Mutations in a minibinder against the PAN domain of F52C9.5

The target was the PAN domain of the uncharacterized Caenorhabditis elegans protein F52C9.5: CPSTFFSRHPQMILVGFAESVSDSPSFEHCFDTCLNSYQLFGFNCTSGMYYFEENQLNCILNSENRNTQRELFTEENTDIVDYFEVEC

The starting design was a 93-residue minibinder: LSMEERIFEALLEIAEDDDATLEPDDEVVQLTTLAPFGEGEITISAYVFIRDGRAERLVIMVESDPGNVSDVVSAFRSRVRSQLSAAGIEVLQ

Structure prediction before any mutation:
């Protein structure tokens, strides 16, 4: 992928594919962690979720995304969250 | 000037020209604007990450990607890199 970027989808989540859960000080650092996922966790992050209201375990990184698991890409009705995914 | 302040100043021209927001926040400088796309607009952001006093990485983010945004993303990335480069700021990646 020669020129990656991210897309974000407020109030969406991907259910069931969390490969890592970590503490992140911000949304920005959560998607930066996704970019380093192989080095840090040994998997290739393709999407993630950041929960704005939590200080712990608020950065969830997935090995799947909304295109590979469309039926599990769903609305979050309770918590304030952004879903992001890697684009090529 | 600190690297954060240098990046902030380097991107001020884009922020003023686009009427965009420019927010420094704890070793990241975020520039967010609305870019024309089709008949409407998309929200696009640039995040410049600072590590050890250097511009480590530039990340582009599109809100609610409608598809086919590669050209808009590439143009925005180039514009941001050009302003940083003009200010003597090299992004390490």
């Amino acid at each position: 992928c020669p020129s990656t970027f991210f897309s974000r989808h407020p109030q969406m989540i991907l259910v069931g594919f969390a490969e890592s859960v970590s503490d992140s000080p911000s949304f920005e650092h959560c998607f930066d962690t996704c970019l380093n996922s192989y080095q840090l966790f040994g998997f290739n992050c393709t999407s993630g979720m950041y929960y704005f209201e939590e200080n712990q375990l608020n950065c969830i990184l997935n090995s799947e995304n909304r295109n590979t698991q469309r039926e599990l890409f769903t609305e979050e009705n309770t918590d304030i969250v952004d879903y992001f995914e890697v684009e090529c | 000037l600190s690297m954060e302040e240098r990046i902030f100043e380097a991107l001020l021209e884009i922020a003023e020209d686009d009427d965009a927001t420019l927010e420094p926040d704890d070793e990241v400088v975020q520039l967010t604007t609305l870019a024309p796309f089709g008949e409407g607009e998309i929200t696009i952001s640039a995040y410049v990450f600072i590590r050890d006093g250097r511009a480590e990485r530039l990340v582009i983010m599109v809100e609610s990607d409608p598809g086919n945004v590669s050209d808009v993303v590439s143009a925005f990335r180039s514009r941001v890199r050009s302003q940083l480069s003009a200010a003597g700021i090299e992004v390490l990646q």

The site combined a target strand, Phe5 to Pro10, with a helical surface bearing Phe27, Glu28, His29, Phe31, Asp32, Leu35 and Asn36. The binder's fourth strand paired with the target strand through backbone hydrogen bonds, while side chains from its sheet met the helical surface. All structures and outcomes described here were computed, and none was checked by experiment. Each design introduced binder mutations into the running best, initially the starting sequence.

Design 1. Tyr47Phe/Ser70Gln was predicted to leave binding about the same. Without its hydroxyl, the ring at 47, on the third strand, still lay against target Glu28 and Phe31. Gln70, on the second helix, added a hydrogen bond to the backbone of target Cys88, but the pair brought no net benefit and was not kept.

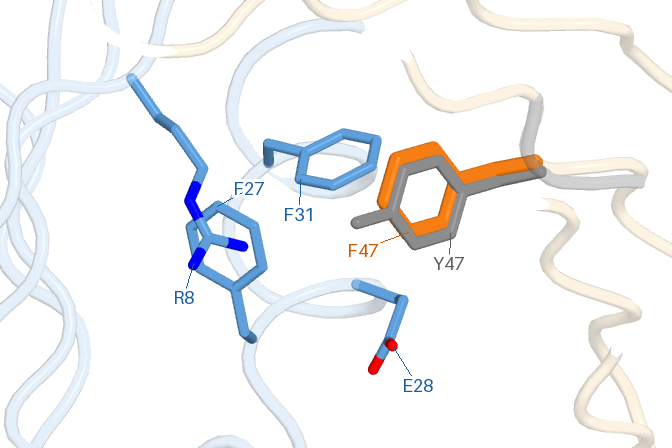
Tyr47Phe beside target Arg8, Phe27, Glu28 and Phe31, with the old side chain gray, the new one orange and target residues blue. These views use one predicted model apiece and draw its polar contacts as dashes; the text counts only contacts that most of the models share.

Design 2. Tyr47Phe/Phe49Tyr was expected to reduce affinity. Tyr49, also on the third strand, hydrogen-bonded to the backbone of target Glu28, while binder Arg57 lost its salt bridge to target Asp32. Since Phe47 had been tolerated in design 1, a polar hydroxyl at 49 was the likelier cause, though it was not tested alone.

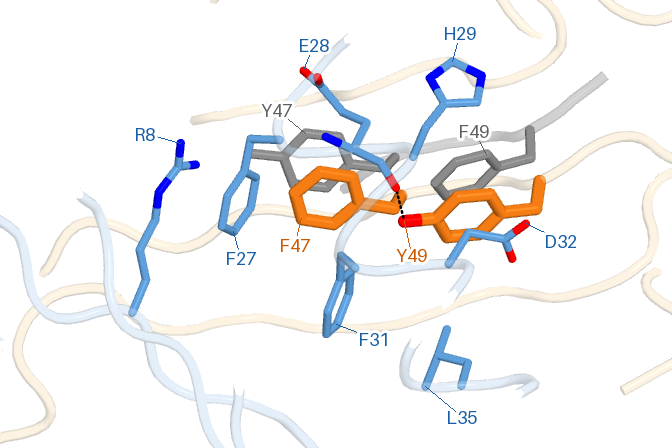
Tyr47Phe/Phe49Tyr with target Phe27, Glu28, Phe31 and Asp32.

Design 3. For Arg57His/Val69Trp, the predicted effect was neutral. On the fourth strand, histidine replaced the salt bridge to target Asp32 with a hydrogen bond and gave up contact with target Leu35 and Asn36. The loop tryptophan touched target Phe5, as valine had.

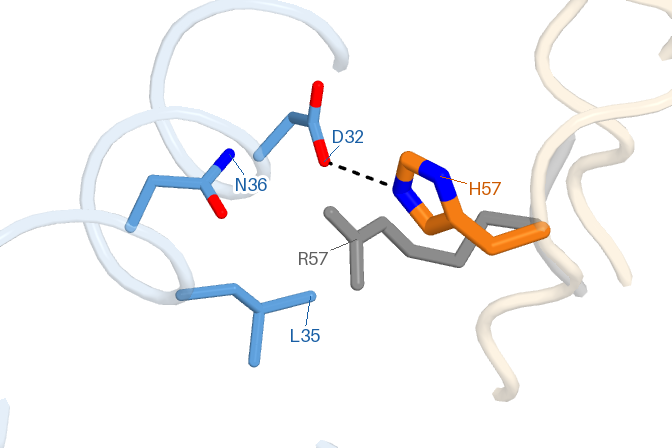
Arg57His with target Asp32, Leu35 and Asn36.

Design 4. Arg57Tyr/Val62Trp was predicted to diminish binding. Tyr57 retained target Leu35 and Asn36 as partners but could form no salt bridge. Trp62, on the same strand, spread across target Phe5, Phe6, Ser7 and Glu87, and binder Val69 lost contact with target Phe5. The large ring may have crowded its neighbors, but neither mutation was isolated.

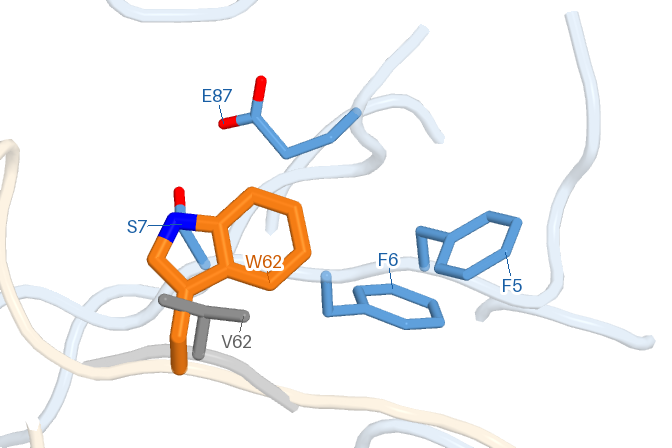
Val62Trp with target Phe5, Phe6, Ser7 and Glu87.

Design 5. The predicted effect of Val28Gln was negative. This second-strand position still rested on target Glu28, but binder Phe49 no longer did, and the salt bridge to target Asp32 passed from binder Arg57 to Arg51. A compact nonpolar side chain may have supported the surrounding packing better than a flexible amide.

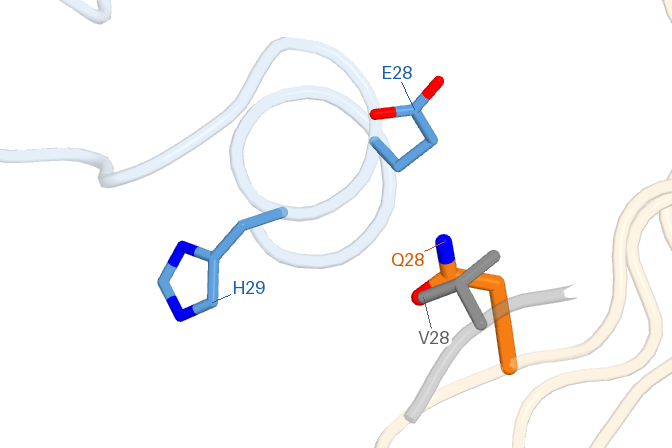
Val28Gln with target Glu28 and His29.

Design 6. Arg57Asn was expected to leave affinity essentially unchanged. The short asparagine only grazed target Asp32 and Leu35, forfeiting both the salt bridge and the hydrogen bond to target Asn36. These interactions therefore appeared dispensable, and losing the bridge was unlikely to explain designs 2, 4 or 5.

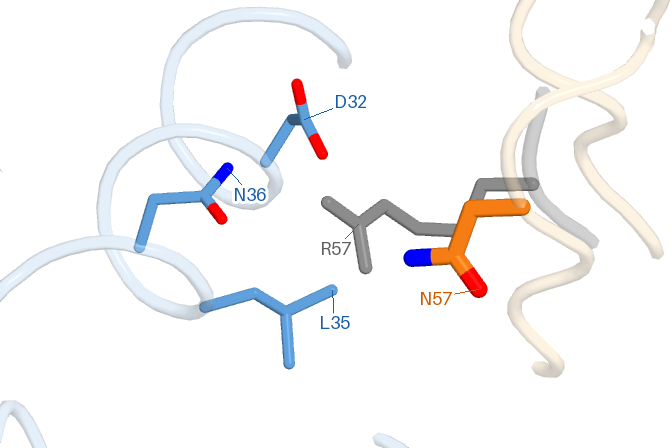
Arg57Asn with target Asp32, Leu35 and Asn36.

Design 7. With Met61Leu/Glu63Gln, binding was predicted to diminish. Met61 had reached from the fourth strand to target Phe6, Ser7, Arg8, Phe27 and Phe31, and leucine kept all but Ser7. Gln63 stayed against target Pro10 but left target Arg8. Either the branched shape at 61 or the missing negative charge near that arginine could have been responsible.

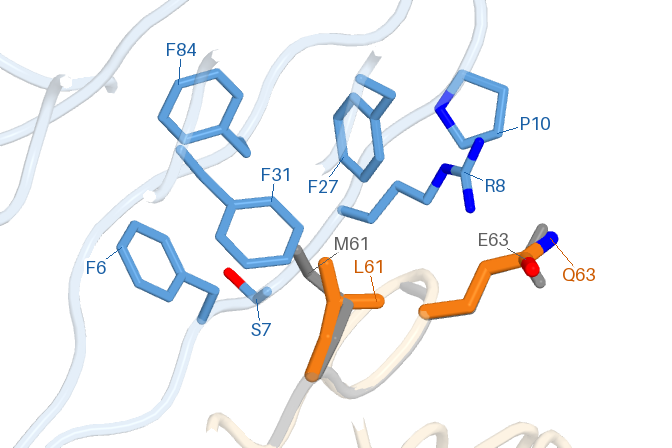
Met61Leu/Glu63Gln with target Phe6, Ser7, Arg8, Pro10, Phe27 and Phe31.

Design 8. Met61Lys/Asp65His was expected to reduce affinity. The binder docked differently, with Lys61 forming a salt bridge to target Glu19 and the loop residue His65 meeting target Phe17, Glu64 and Gln69. Burying a charge among phenylalanines is costly, so lysine plausibly drove the move, although histidine may have contributed.

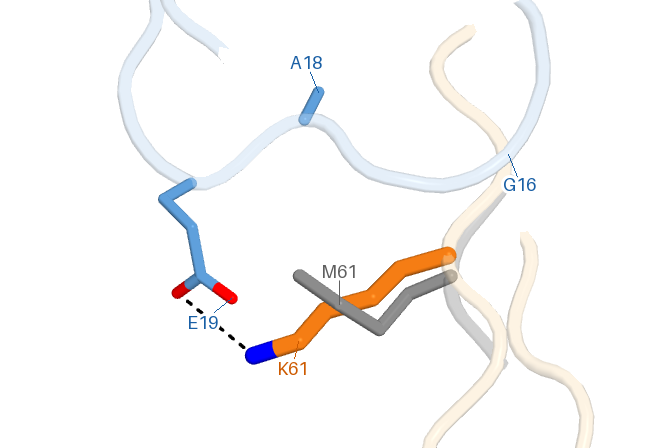
Met61Lys with target Gly16, Ala18 and Glu19, the old binder superimposed on the new pose.

Design 9. Phe49His/Glu63Gln had a negative predicted effect. Both positions kept their partners, so the contacts offered little explanation. Histidine may have suited target Phe31 less well than the more hydrophobic phenylalanine, consistent with design 2, but Gln63 was also suspect after design 7. The starting sequence remained the running best.

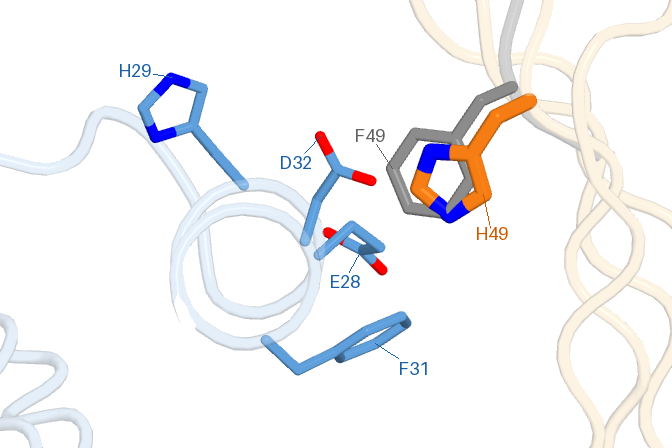
Phe49His with target Glu28, His29, Phe31 and Asp32.

Design 10. Asp65Pro was predicted to boost binding and became the running best. Proline preserved the contact with target Ser7 while removing a negative charge near target Glu87. Relief of repulsion may have helped, but that close approach had also vanished without a net gain in designs 3 and 4, so stiffening of the loop may have mattered too.

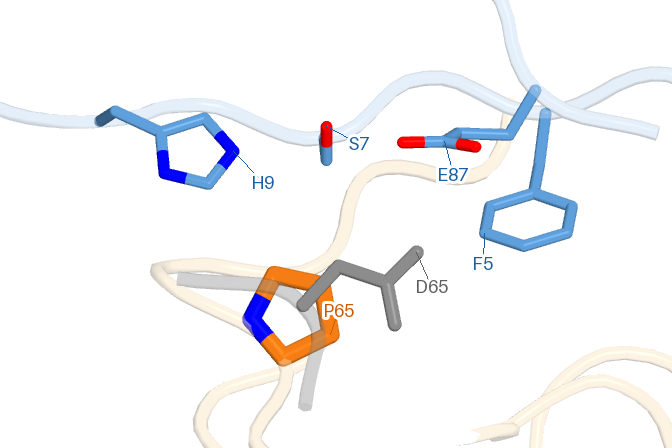
Asp65Pro with target Phe5, Ser7, His9 and Glu87.

Design 11. Val73Trp made little difference to predicted binding and was not kept. From the second helix, tryptophan reached beyond target Phe5 to Phe6 and Glu87, and hydrogen-bonded to the backbone of target Phe6. Binder Val62 and Val69 lost their hold on target Phe5, suggesting that new contacts merely replaced old ones.

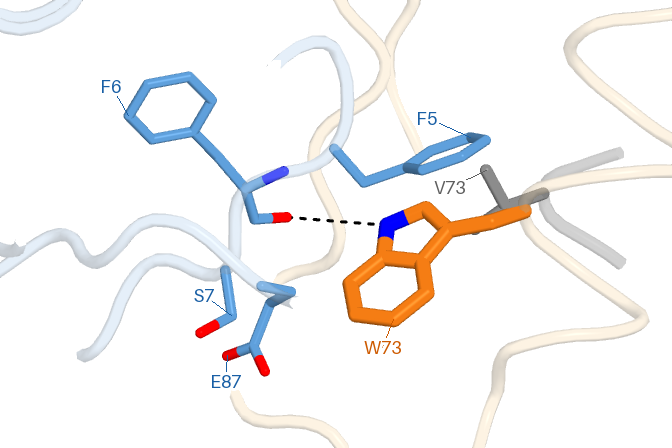
Val73Trp with target Phe5, Phe6, Ser7 and Glu87.

Design 12. Arg54Glu/Glu63Asp was expected to enhance affinity slightly, and both mutations joined Pro65 in the running best. Glu63 had lain against target Arg8 and Pro10, whereas the shorter aspartate formed a salt bridge with that arginine. This was a plausible source of the gain, though an indirect effect of position 54, which had no persistent target contact, could not be excluded.

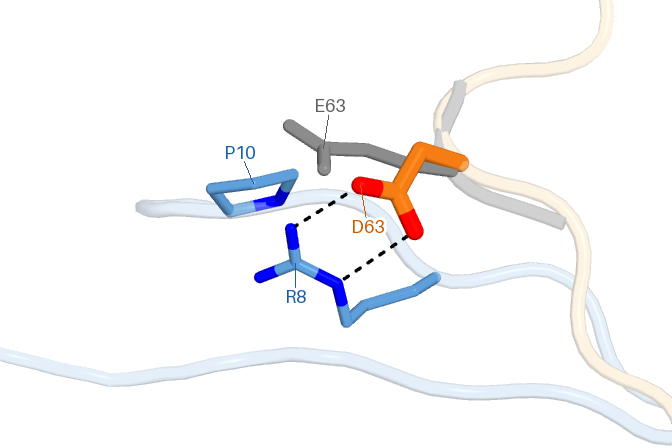
Glu63Asp with target Arg8 and Pro10.

Design 13. For Met61Phe, the predicted effect was strongly negative. The ring kept methionine's partners and added target Ser7 and Phe84, while binder Val28 separated from target Glu28. More contact did not mean a better fit: a rigid ring may have wedged apart surfaces between which methionine could bend.

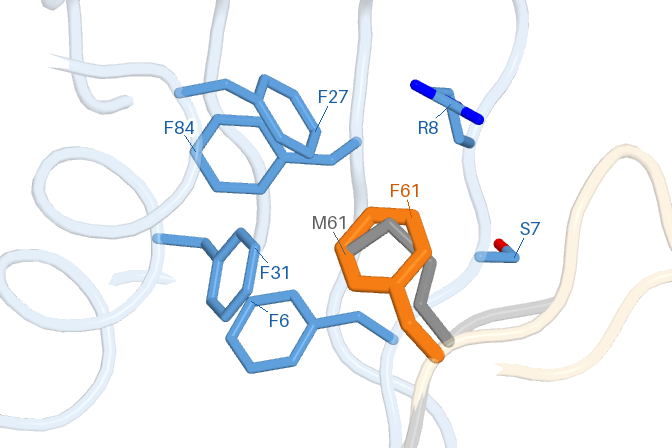
Met61Phe with target Phe6, Ser7, Arg8, Phe27, Phe31 and Phe84.

Design 14. Glu27Asp/Ser64Glu was predicted to boost binding, and both loop mutations entered the running best. Asp27 hydrogen-bonded to target His29, where glutamate had made no lasting contact. Glu64 preserved the backbone hydrogen bond with target Arg8 and added packing against target Pro10. Either mutation, or both, could have supplied the gain.

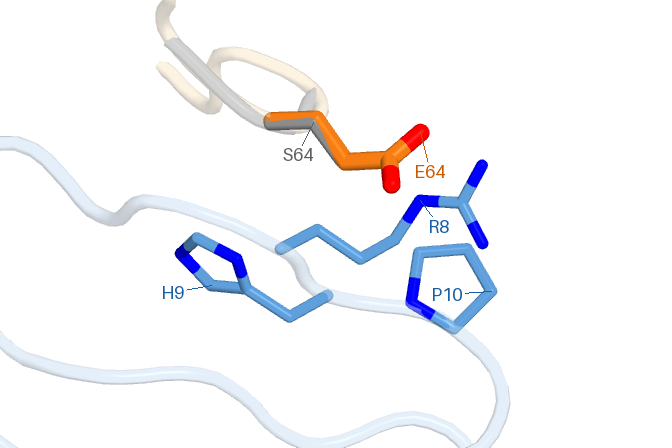
Ser64Glu with target Arg8, His9 and Pro10.

Design 15. Val62Met was expected to reduce affinity slightly. Contact with target Phe5 and the backbone hydrogen bonds to target Phe6 and Arg8 all persisted, leaving no clear cause. Valine's compact shape and preference for strands would fit both this result and design 4.

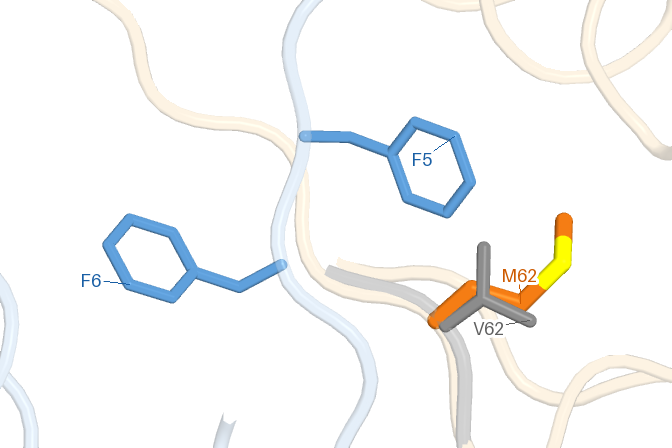
Val62Met with target Phe5 and Phe6.

Design 16. With Tyr47Trp, predicted binding stayed about level, and tyrosine was retained. The larger ring added target Phe27 to the contacts with target Glu28 and Phe31. Together with design 1, this suggested that the position accepted aromatic rings of different sizes.

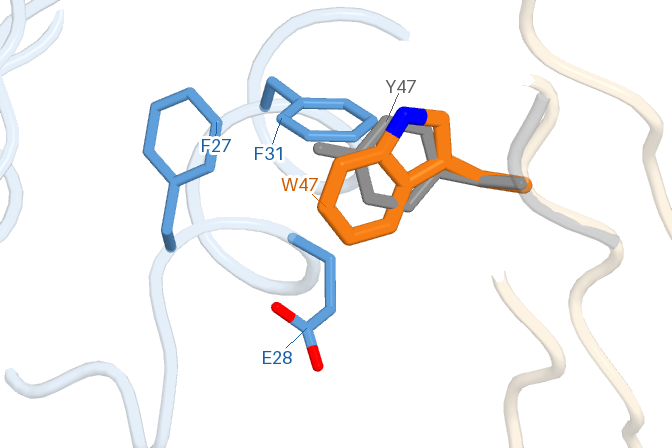
Tyr47Trp with target Phe27, Glu28 and Phe31.

The overall best was design 14. Its accumulated mutations, Glu27Asp/Arg54Glu/Glu63Asp/Ser64Glu/Asp65Pro, were expected to enhance affinity greatly over the start, and its interface was predicted with confidence. Its sequence was: LSMEERIFEALLEIAEDDDATLEPDDDVVQLTTLAPFGEGEITISAYVFIRDGEAERLVIMVDEPPGNVSDVVSAFRSRVRSQLSAAGIEVLQ

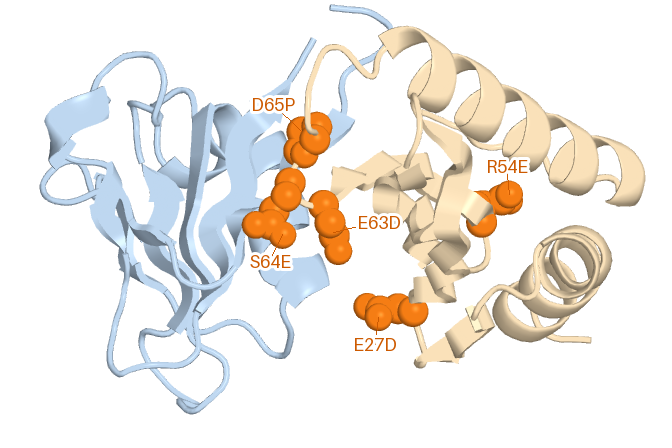
The final complex, with the target pale blue, the binder pale orange and side chains that differ from the start as orange spheres.

Against this target, the predictions favored backbone pairing of binder positions 60, 62 and 64 with target Phe6 and Arg8, supported by closely fitted nonpolar side chains. These included flexible Met61 among the target's phenylalanines, compact valines at 28 and 62, and probably Phe49, which was only changed alongside other mutations. Around this core, they favored proline at binder position 65 and, on the evidence of paired mutations, Asp63 beside target Arg8, Glu64 against target Pro10 and Asp27 near target His29. Binder positions 47, 57 and 73 tolerated change without rewarding it. The predictions argued most strongly against phenylalanine at 61, plainly against glutamine at 28, mildly against enlarging 62, and more tentatively against leucine or lysine at 61, a more polar ring at 49 or loss of the negative charge at 63.